Engineer: Which surface of the target does this nanobody cover?

Analyst: The target is a PDZ domain-containing protein from Percomorphaceae. The binder covers loops, one face of a helix and nearby strands, where hydrophobic side chains lie among charged ones.

Engineer: The target sequence is MSKVIQKKNHWITKVNECTLVPDACGELNVELRGGAENGEFPYVGHVGEDLLLQDGKLCEGELLLEVDGLAVPGLPLYDISALVKFCNGPIRMRTVRQG

The starting nanobody is QVQLQESGGGLVQSGGSLRLSCAASRNIGSFGREGWYRQAPGNQRELVASIFSDGSIEYVDSVKGRFTISRDIAENTVYLQMNSLNPEDTAVYYCKGILREDYRPAPYWGKGTQVTVSS

Here is the predicted structure of the unmutated complex.
Amino acid sequence: MSKVIQKKNHWITKVNECTLVPDACGELNVELRGGAENGEFPYVGHVGEDLLLQDGKLCEGELLLEVDGLAVPGLPLYDISALVKFCNGPIRMRTVRQG
Amino acid sequence: QVQLQESGGGLVQSGGSLRLSCAASRNIGSFGREGWYRQAPGNQRELVASIFSDGSIEYVDSVKGRFTISRDIAENTVYLQMNSLNPEDTAVYYCKGILREDYRPAPYWGKGTQVTVSS
Repeated sequence: MSKVIQKKNHWITKVNECTLVPDACGELNVELRGGAENGEFPYVGHVGEDLLLQDGKLCEGELLLEVDGLAVPGLPLYDISALVKFCNGPIRMRTVRQG
Repeated sequence: QVQLQESGGGLVQSGGSLRLSCAASRNIGSFGREGWYRQAPGNQRELVASIFSDGSIEYVDSVKGRFTISRDIAENTVYLQMNSLNPEDTAVYYCKGILREDYRPAPYWGKGTQVTVSS
């Protein structure tokens, strides 16, 4: 008789919300990665030292769910980047940590 | 494409009230955020208030308690009720939305409406 190996996965998923402020040059100082053209869910890459947070927090590796109330899963990265550029001033993002 | 049209601006005495409207030519439920911005002479355009697709609302500190943003989805209109106005509120007020259509986001601005608050 073969042994059954039990694996226990315990996931607690909490949507994270933050507000980013572009710098004087209009840059958020955070890299976005993934996107539909790469066959990936969009996610947060490198978080620059100059990131300005008005509220909340943002960590590398978080999955990107919304930018300014618009759902971004399924979008190519270049459209997500364009959306960020169109937001003029503080930008609300919703993310979730990968388990 | 999408057109945004502001109305309701005018001249008002300090302490008075105005109600601004932003009528959209399309369903406003398609915007992730619809915001009111203002630009006083010599200043950059600044965000004043936002209403997001989920109904949540944000204000800048200088207008909290005095301004109220709301929307009427059936009429495709976003409102800004401005109470207790003071001369520092004098500006051209613009509404803005970002619409995603066929996976292509694009920003839309109204042409602006002047609000002048006399002392």

Analyst: Numbering runs sequentially along each chain, without an antibody scheme. Every structure and outcome here is a computed prediction, untested by experiment. Each step is compared with the parent sequence, the best binder up to that point.

Engineer: What happens with alanine in place of Gly32, in CDR1?

Analyst: Predicted binding is much weaker, with no reliable placement of the binder. The glycine skims target Asp68, Gly69 and Leu70. A methyl group may crowd that loop or restrict the binder's backbone in this sequence.

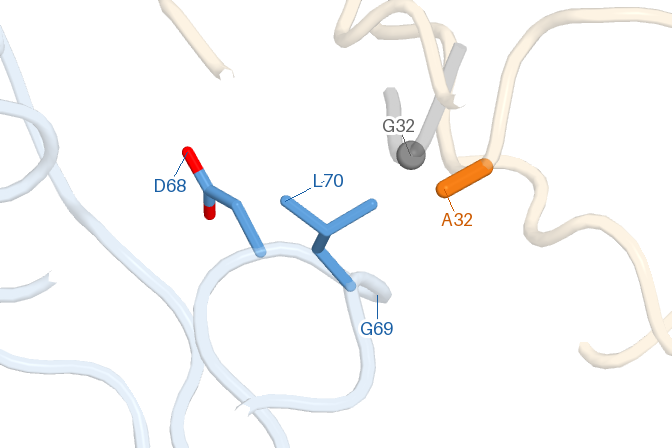
Alanine in place of Gly32 beside target Asp68, Gly69 and Leu70, with the old side chain gray, the new one orange and target residues blue. Here and below, any dashes link polar atoms that lie close in one sampled model; the text goes by what most predictions agree on, which may be fewer bonds.

Engineer: And phenylalanine in place of Gly32, serine for Glu58, arginine for Lys96 and leucine for Arg100?

Analyst: That variant is predicted to bind far more weakly, and its position is uncertain. In the parent, Lys96 hydrogen-bonds to target Asn88 and the Phe86 backbone, and Arg100 to the Ala71 backbone. Leucine's side chain cannot donate such a bond, but no single swap can be blamed.

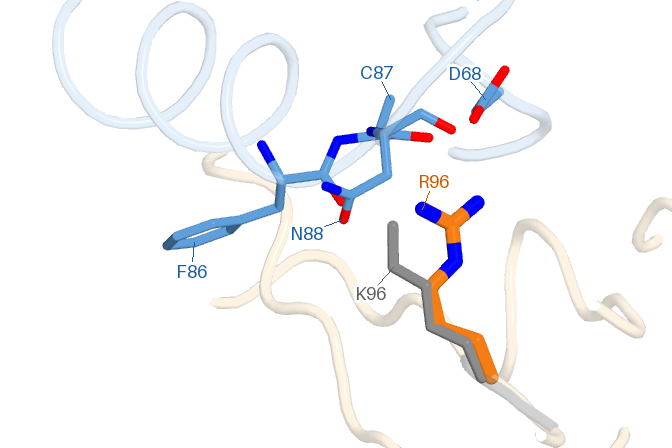
Arginine in place of Lys96, overlaid on the parent's pose, with target Phe86, Cys87 and Asn88.

Engineer: How about alanine in place of Gly32 with tyrosine for Phe52, in CDR2?

Analyst: Predicted binding is sharply reduced, and no dependable complex emerges. Phe52 rests against target Asp68 and Arg92. Tyrosine keeps the ring, but does not offset the alanine here.

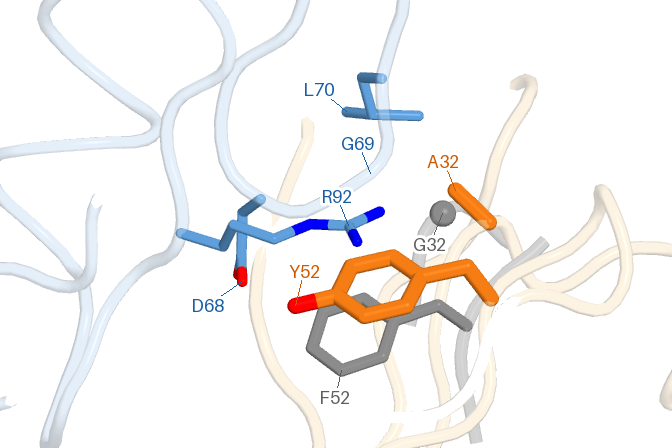
Tyrosine in place of Phe52 and alanine for Gly32, near target Asp68, Gly69, Leu70 and Arg92.

Engineer: What about lysine in place of Arg33, in CDR1, and serine for Ala106, in CDR3?

Analyst: Predicted binding is far weaker, with the docking unresolved. Arg33 forms a salt bridge with target Asp68 and hydrogen-bonds to the Pro90 backbone, while Ala106 only grazes target Phe86. Lysine keeps the charge but may not span both partners as arginine's branched tip does, though the serine could also contribute.

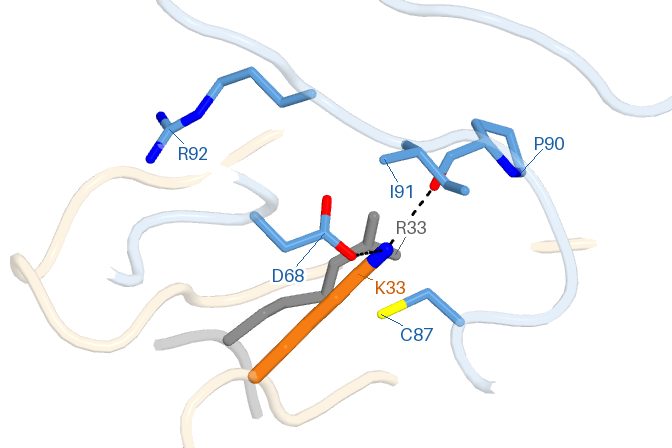
Lysine in place of Arg33, with target Asp68, Pro90 and Arg92.

Engineer: Suppose we combine alanine in place of Gly32, tyrosine for Phe52, alanine for Pro105 and phenylalanine for Ala106?

Analyst: The combination is predicted to bind much more weakly, without a trustworthy structure. Pro105 lies against Asp79 and Leu83 of the target helix. The first two swaps already fare badly as a pair, so this says little about the CDR3 changes.

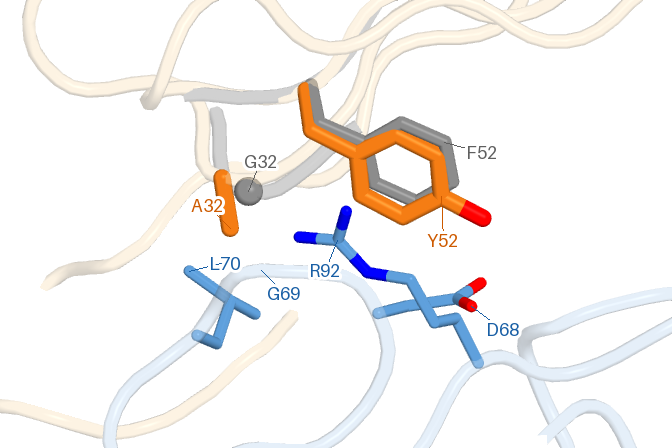
Tyrosine in place of Phe52 and alanine for Gly32, overlaid on the parent's pose, with target Asp68, Gly69, Leu70 and Arg92.

Engineer: And arginine in place of Gly32, with valine for Asp54 in CDR2?

Analyst: Predicted binding is greatly reduced, and the binder finds no settled position. Asp54 makes salt bridges with target Arg92 and Arg94, which valine cannot do, and arginine adds bulk beside the target loop. Either could be responsible.

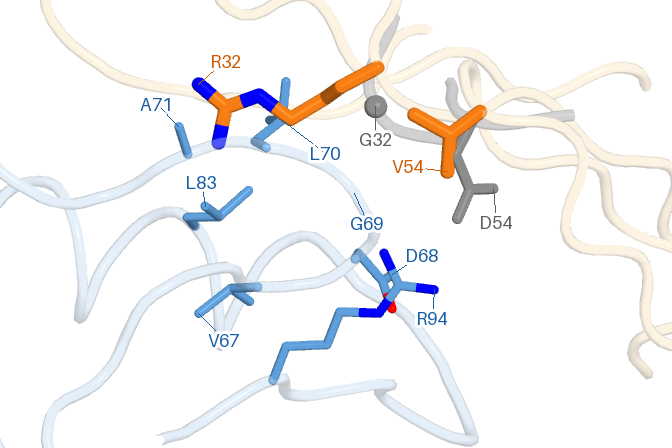
Arginine in place of Gly32 and valine for Asp54, overlaid on the parent's pose, with target Asp68, Leu70 and Arg94.

Engineer: What follows from asparagine in place of Tyr103 and methionine for Pro107, both in CDR3?

Analyst: Predicted binding is stronger, and this becomes the parent sequence. Asn103, like the tyrosine, only brushes target Leu75 and Asp79. Met107 keeps the proline's contact with target Phe86, which binder Pro105 now reaches too. Flexible, hydrophobic methionine may suit that ring, but the swaps are not separated.

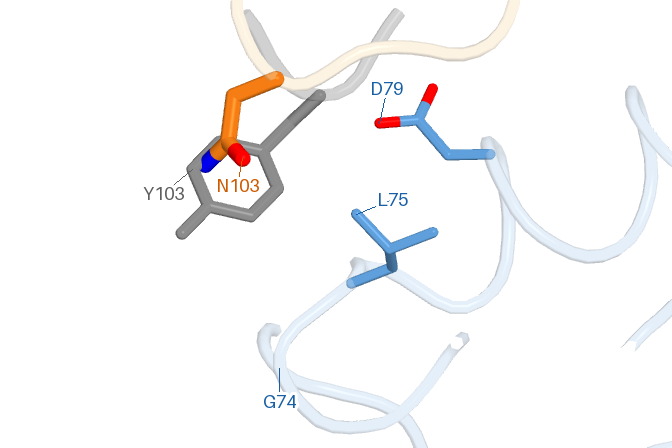
Asparagine in place of Tyr103, with target Gly74, Leu75 and Asp79.

Engineer: Next, glycine in place of Phe52 and isoleucine for Leu99, in CDR3?

Analyst: This pair is predicted to bind far more weakly, with no credible docking. Glycine removes the ring lying against target Asp68 and Arg92, whereas Leu99 hardly reaches target Leu70. The missing ring is the likelier cause.

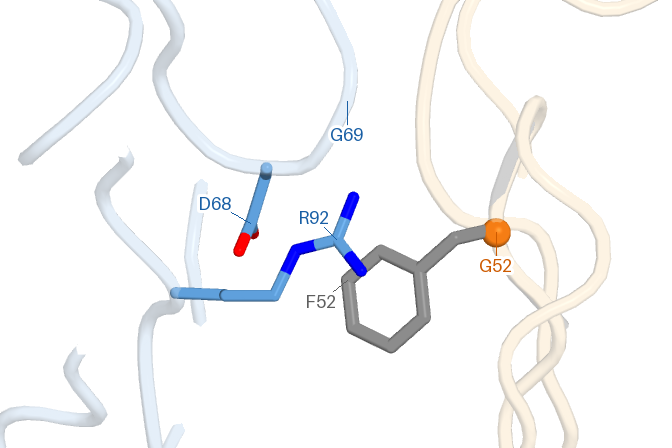
Glycine in place of Phe52, overlaid on the parent's pose, with target Asp68, Gly69 and Arg92.

Engineer: How does lysine in place of Glu58, in CDR2, fare with glutamine for Leu99?

Analyst: Predicted binding is much weaker. Glu58 is marginal to the interface, while the lysine gains a hydrogen bond to target Thr19 and a salt bridge with target Asp55. Gln99 stays peripheral. However, binder Arg33 loses its backbone bond to target Asp68, and Pro105 leaves target Phe86. New bonds at the rim may not repay disturbances elsewhere.

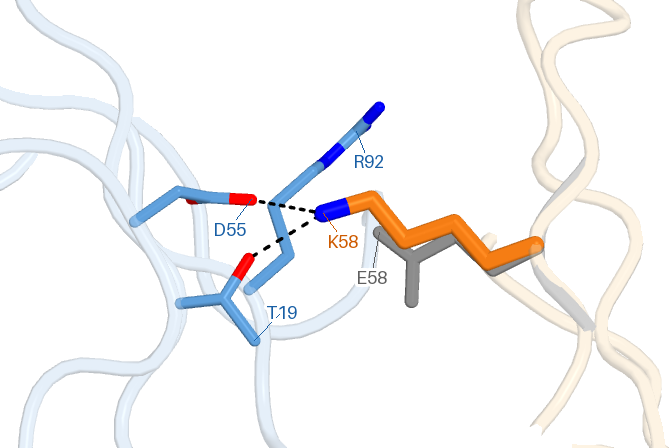
Lysine in place of Glu58, with target Thr19, Asp55 and Arg92.

Engineer: And tyrosine in place of Phe52 alone?

Analyst: Predicted binding is essentially unchanged, so the parent stays. The ring keeps target Arg92 and trades Asp68 for Gly69. Binder Arg100 gains a bond to the target Pro73 backbone, while binder Arg33, Ser53 and Lys96 lose bonds to target backbone. Either ring seems acceptable.

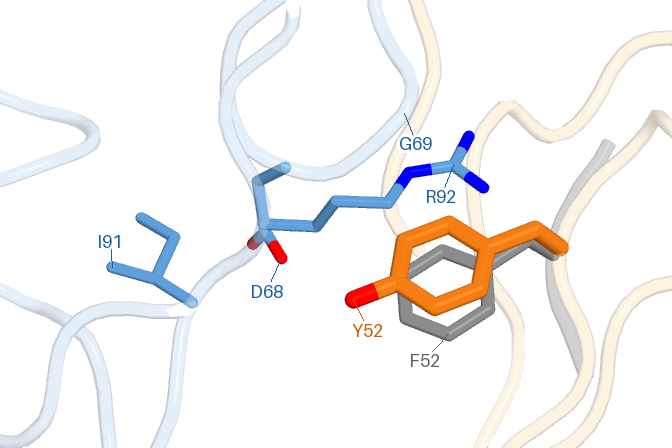
Tyrosine in place of Phe52, with target Asp68, Gly69 and Arg92.

Engineer: What about proline in place of Ser30, tyrosine for Arg33, histidine for Lys96 and threonine for Leu99?

Analyst: Predicted binding falls steeply, leaving no reliable complex. Ser30 and Leu99 are fringe contacts. Tyrosine cannot keep the salt bridge to target Asp68, and histidine may be too short to reach target Phe86 and Asn88. These are plausible causes, neither isolated.

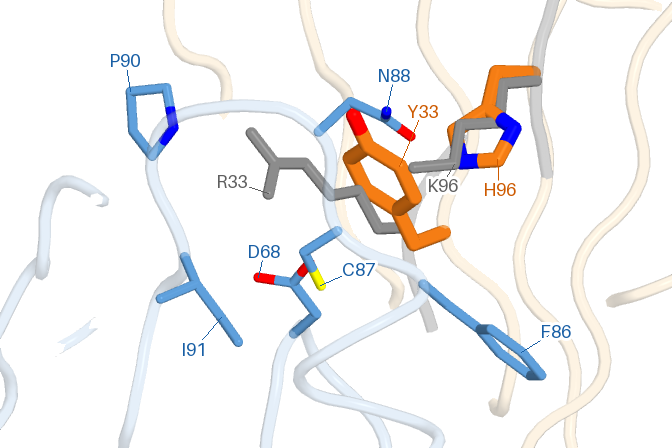
Tyrosine in place of Arg33 and histidine for Lys96, overlaid on the parent's pose, with target Asp68, Phe86, Asn88 and Pro90.

Engineer: Then alanine in place of Asp54, glycine for both Arg104 and Pro105, and leucine for Ala106?

Analyst: The result is predicted to bind much more weakly, in no well-defined orientation. The swaps remove a salt bridge to target Arg94 and the side chains touching target Asp79, Leu83 and Phe86. Adjacent glycines may also loosen CDR3.

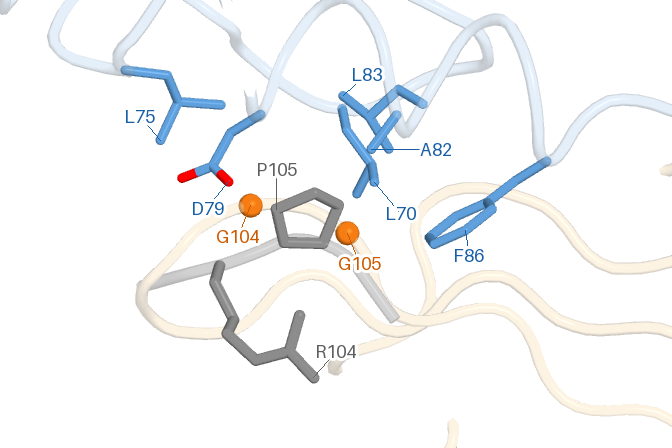
Glycine in place of Arg104 and Pro105, overlaid on the parent's pose, with target Asp79, Leu83 and Phe86.

Engineer: What does alanine in place of Pro105 do alone?

Analyst: Predicted binding is improved, and the alanine is carried forward. The proline lies against target Asp79, Leu83 and Phe86. Alanine keeps Leu83, reaches Leu75 and bonds to Asp79 through its own backbone. Unlike proline, it has an amide hydrogen to donate, which may explain the gain. Binder Lys96 and Arg100 also add bonds to the target backbone at Cys87 and Pro73, respectively.

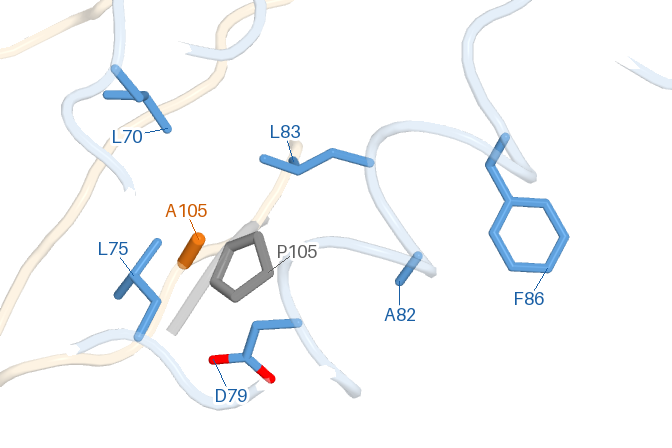
Alanine in place of Pro105, with target Leu75, Asp79, Leu83 and Phe86.

Engineer: And glutamine in place of Phe52 with isoleucine for Arg100?

Analyst: Predicted binding is far weaker, and the placement is unreliable. Arg100 lies along target Leu70 and Leu75 and hydrogen-bonds to the backbone of Ala71 and Pro73. Isoleucine offers only the hydrophobic part of that role, and glutamine gives up the ring at 52, so both are suspects.

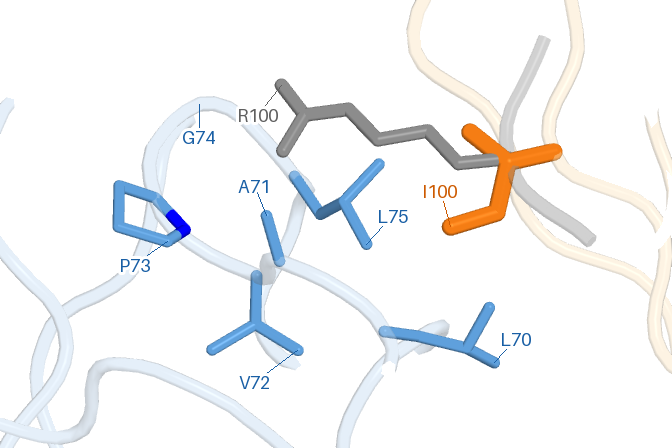
Isoleucine in place of Arg100, with target Leu70, Ala71, Pro73 and Leu75.

Engineer: What of serine in place of Gly32, histidine for Phe52, arginine for Ile98 and tyrosine for Arg100?

Analyst: Predicted binding is heavily reduced, with no convincing arrangement. Ile98 sits against target Asp68, Leu70 and Leu83, a largely hydrophobic spot that may resent a long, charged side chain. Arg100 is lost too, so the cause stays open.

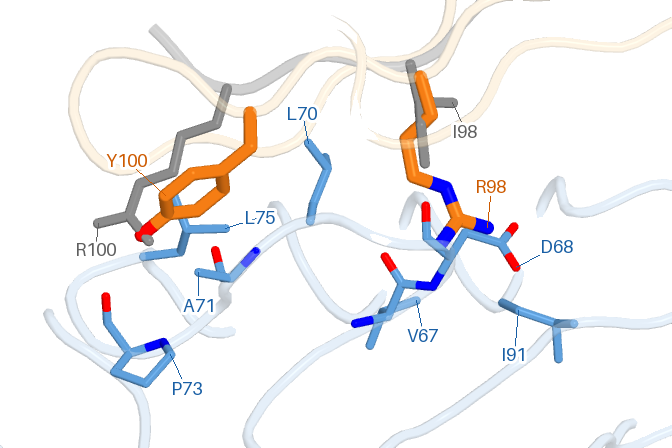
Arginine in place of Ile98 and tyrosine for Arg100, overlaid on the parent's pose, with target Asp68, Leu70 and Leu75.

Engineer: How about alanine in place of Gly32, tyrosine for Phe52, proline for Ser56 and valine for Ile98?

Analyst: This variant is predicted to bind more tightly and becomes the parent sequence. Ala32 nestles against target Gly69 and Leu70. Tyr52 keeps target Asp68 and Arg92, adds Gly69 and hydrogen-bonds to the Arg92 backbone. Pro56 gives up serine's bond to Arg92, and Val98 retains only target Leu70. The first two swaps fare badly in the starting sequence, so their effect appears to depend on the surrounding residues. No one swap earns the credit.

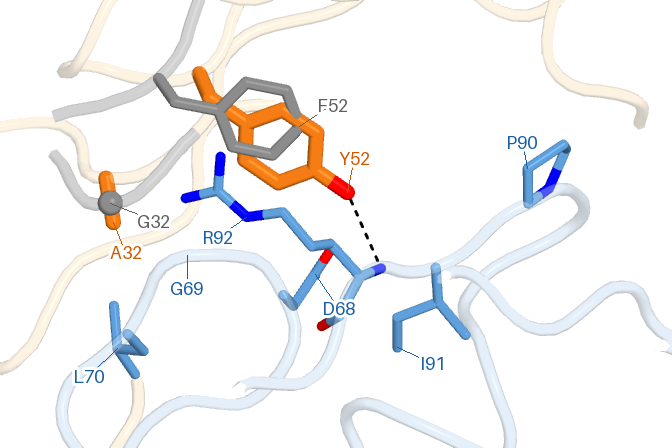
Tyrosine in place of Phe52 and alanine for Gly32, with target Asp68, Gly69, Leu70 and Arg92.

Engineer: And restoring isoleucine in place of Val98?

Analyst: Predicted binding is about the same, and valine stays. Contact shifts from target Leu70 to Asp68. Either branched hydrophobic residue seems to fit, so valine is unlikely to explain the previous gain.

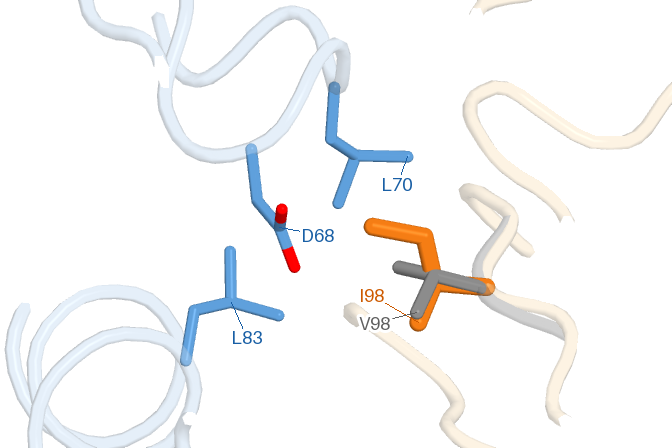
Isoleucine in place of Val98, with target Asp68, Leu70 and Leu83.

Engineer: What about alanine in place of Tyr52 and valine for Ala105?

Analyst: Predicted binding is much weaker, with no secure docking. Alanine strips away the ring and its bond to target Arg92. Valine may crowd target Asp79 and Leu83, where Ala105 fits closely, but its share is unknown.

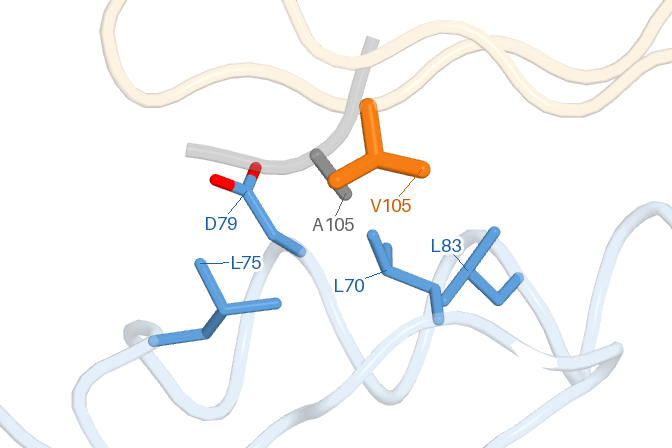
Valine in place of Ala105, with target Leu75, Asp79 and Leu83.

Engineer: And asparagine in place of Tyr52 alone?

Analyst: It is predicted to bind far more weakly. Asparagine only skims target Gly69 and Arg92, losing the ring's close fit and hydrogen bond. Binder Arg33 also loses its bond to target Pro90. This isolated swap suggests that a small polar group cannot replace the aromatic surface.

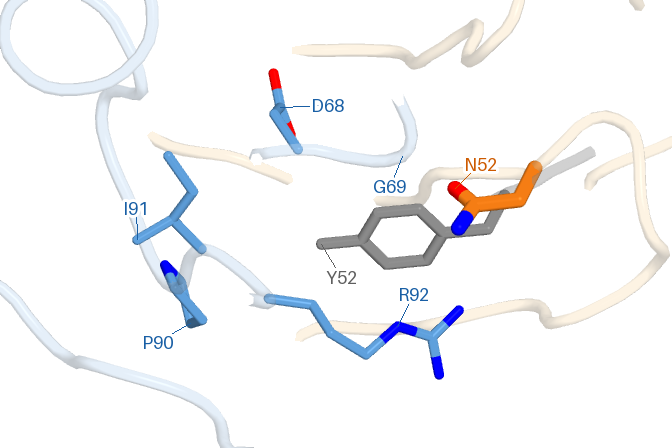
Asparagine in place of Tyr52, with target Asp68, Gly69 and Arg92.

Engineer: Which design is best overall, and what does this target want?

Analyst: The best carries Ala32, Tyr52, Pro56, Val98, Asn103, Ala105 and Met107. Its predicted binding is far stronger than the starting nanobody's, with a confidently modelled interface. Its sequence is QVQLQESGGGLVQSGGSLRLSCAASRNIGSFAREGWYRQAPGNQRELVASIYSDGPIEYVDSVKGRFTISRDIAENTVYLQMNSLNPEDTAVYYCKGVLREDNRAAMYWGKGTQVTVSS

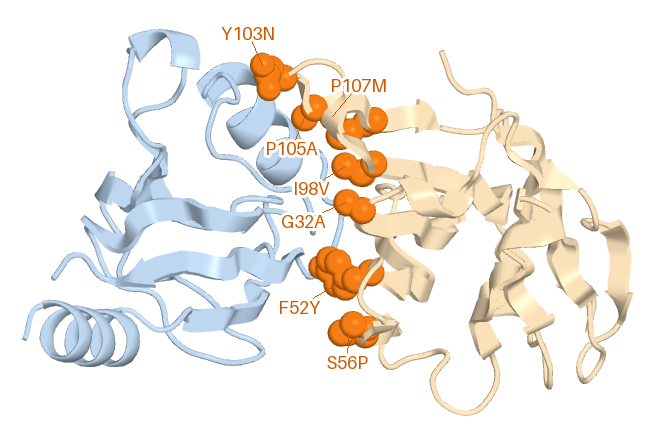
The final complex, with the target pale blue, the binder pale orange and side chains that differ from the start as orange spheres.

Analyst: The predictions favor phenylalanine or tyrosine at binder position 52, against target Asp68, Gly69 and Arg92. Along the target helix, they favor alanine at 105, its backbone free to bond to Asp79, and a hydrophobic residue such as methionine at 107, against Phe86. Position 98 accepts valine or isoleucine, and alanine suits 32 only in some sequences.

They also favor keeping binder Arg33 opposite target Asp68, Asp54 opposite target Arg92 and Arg94, and Lys96 and Arg100 bonded to the target backbone, though these positions are only ever changed alongside others. Avoid losing the ring at 52, and be wary of bulk at 32, glycines along the helix, or rim contacts gained at the expense of central ones.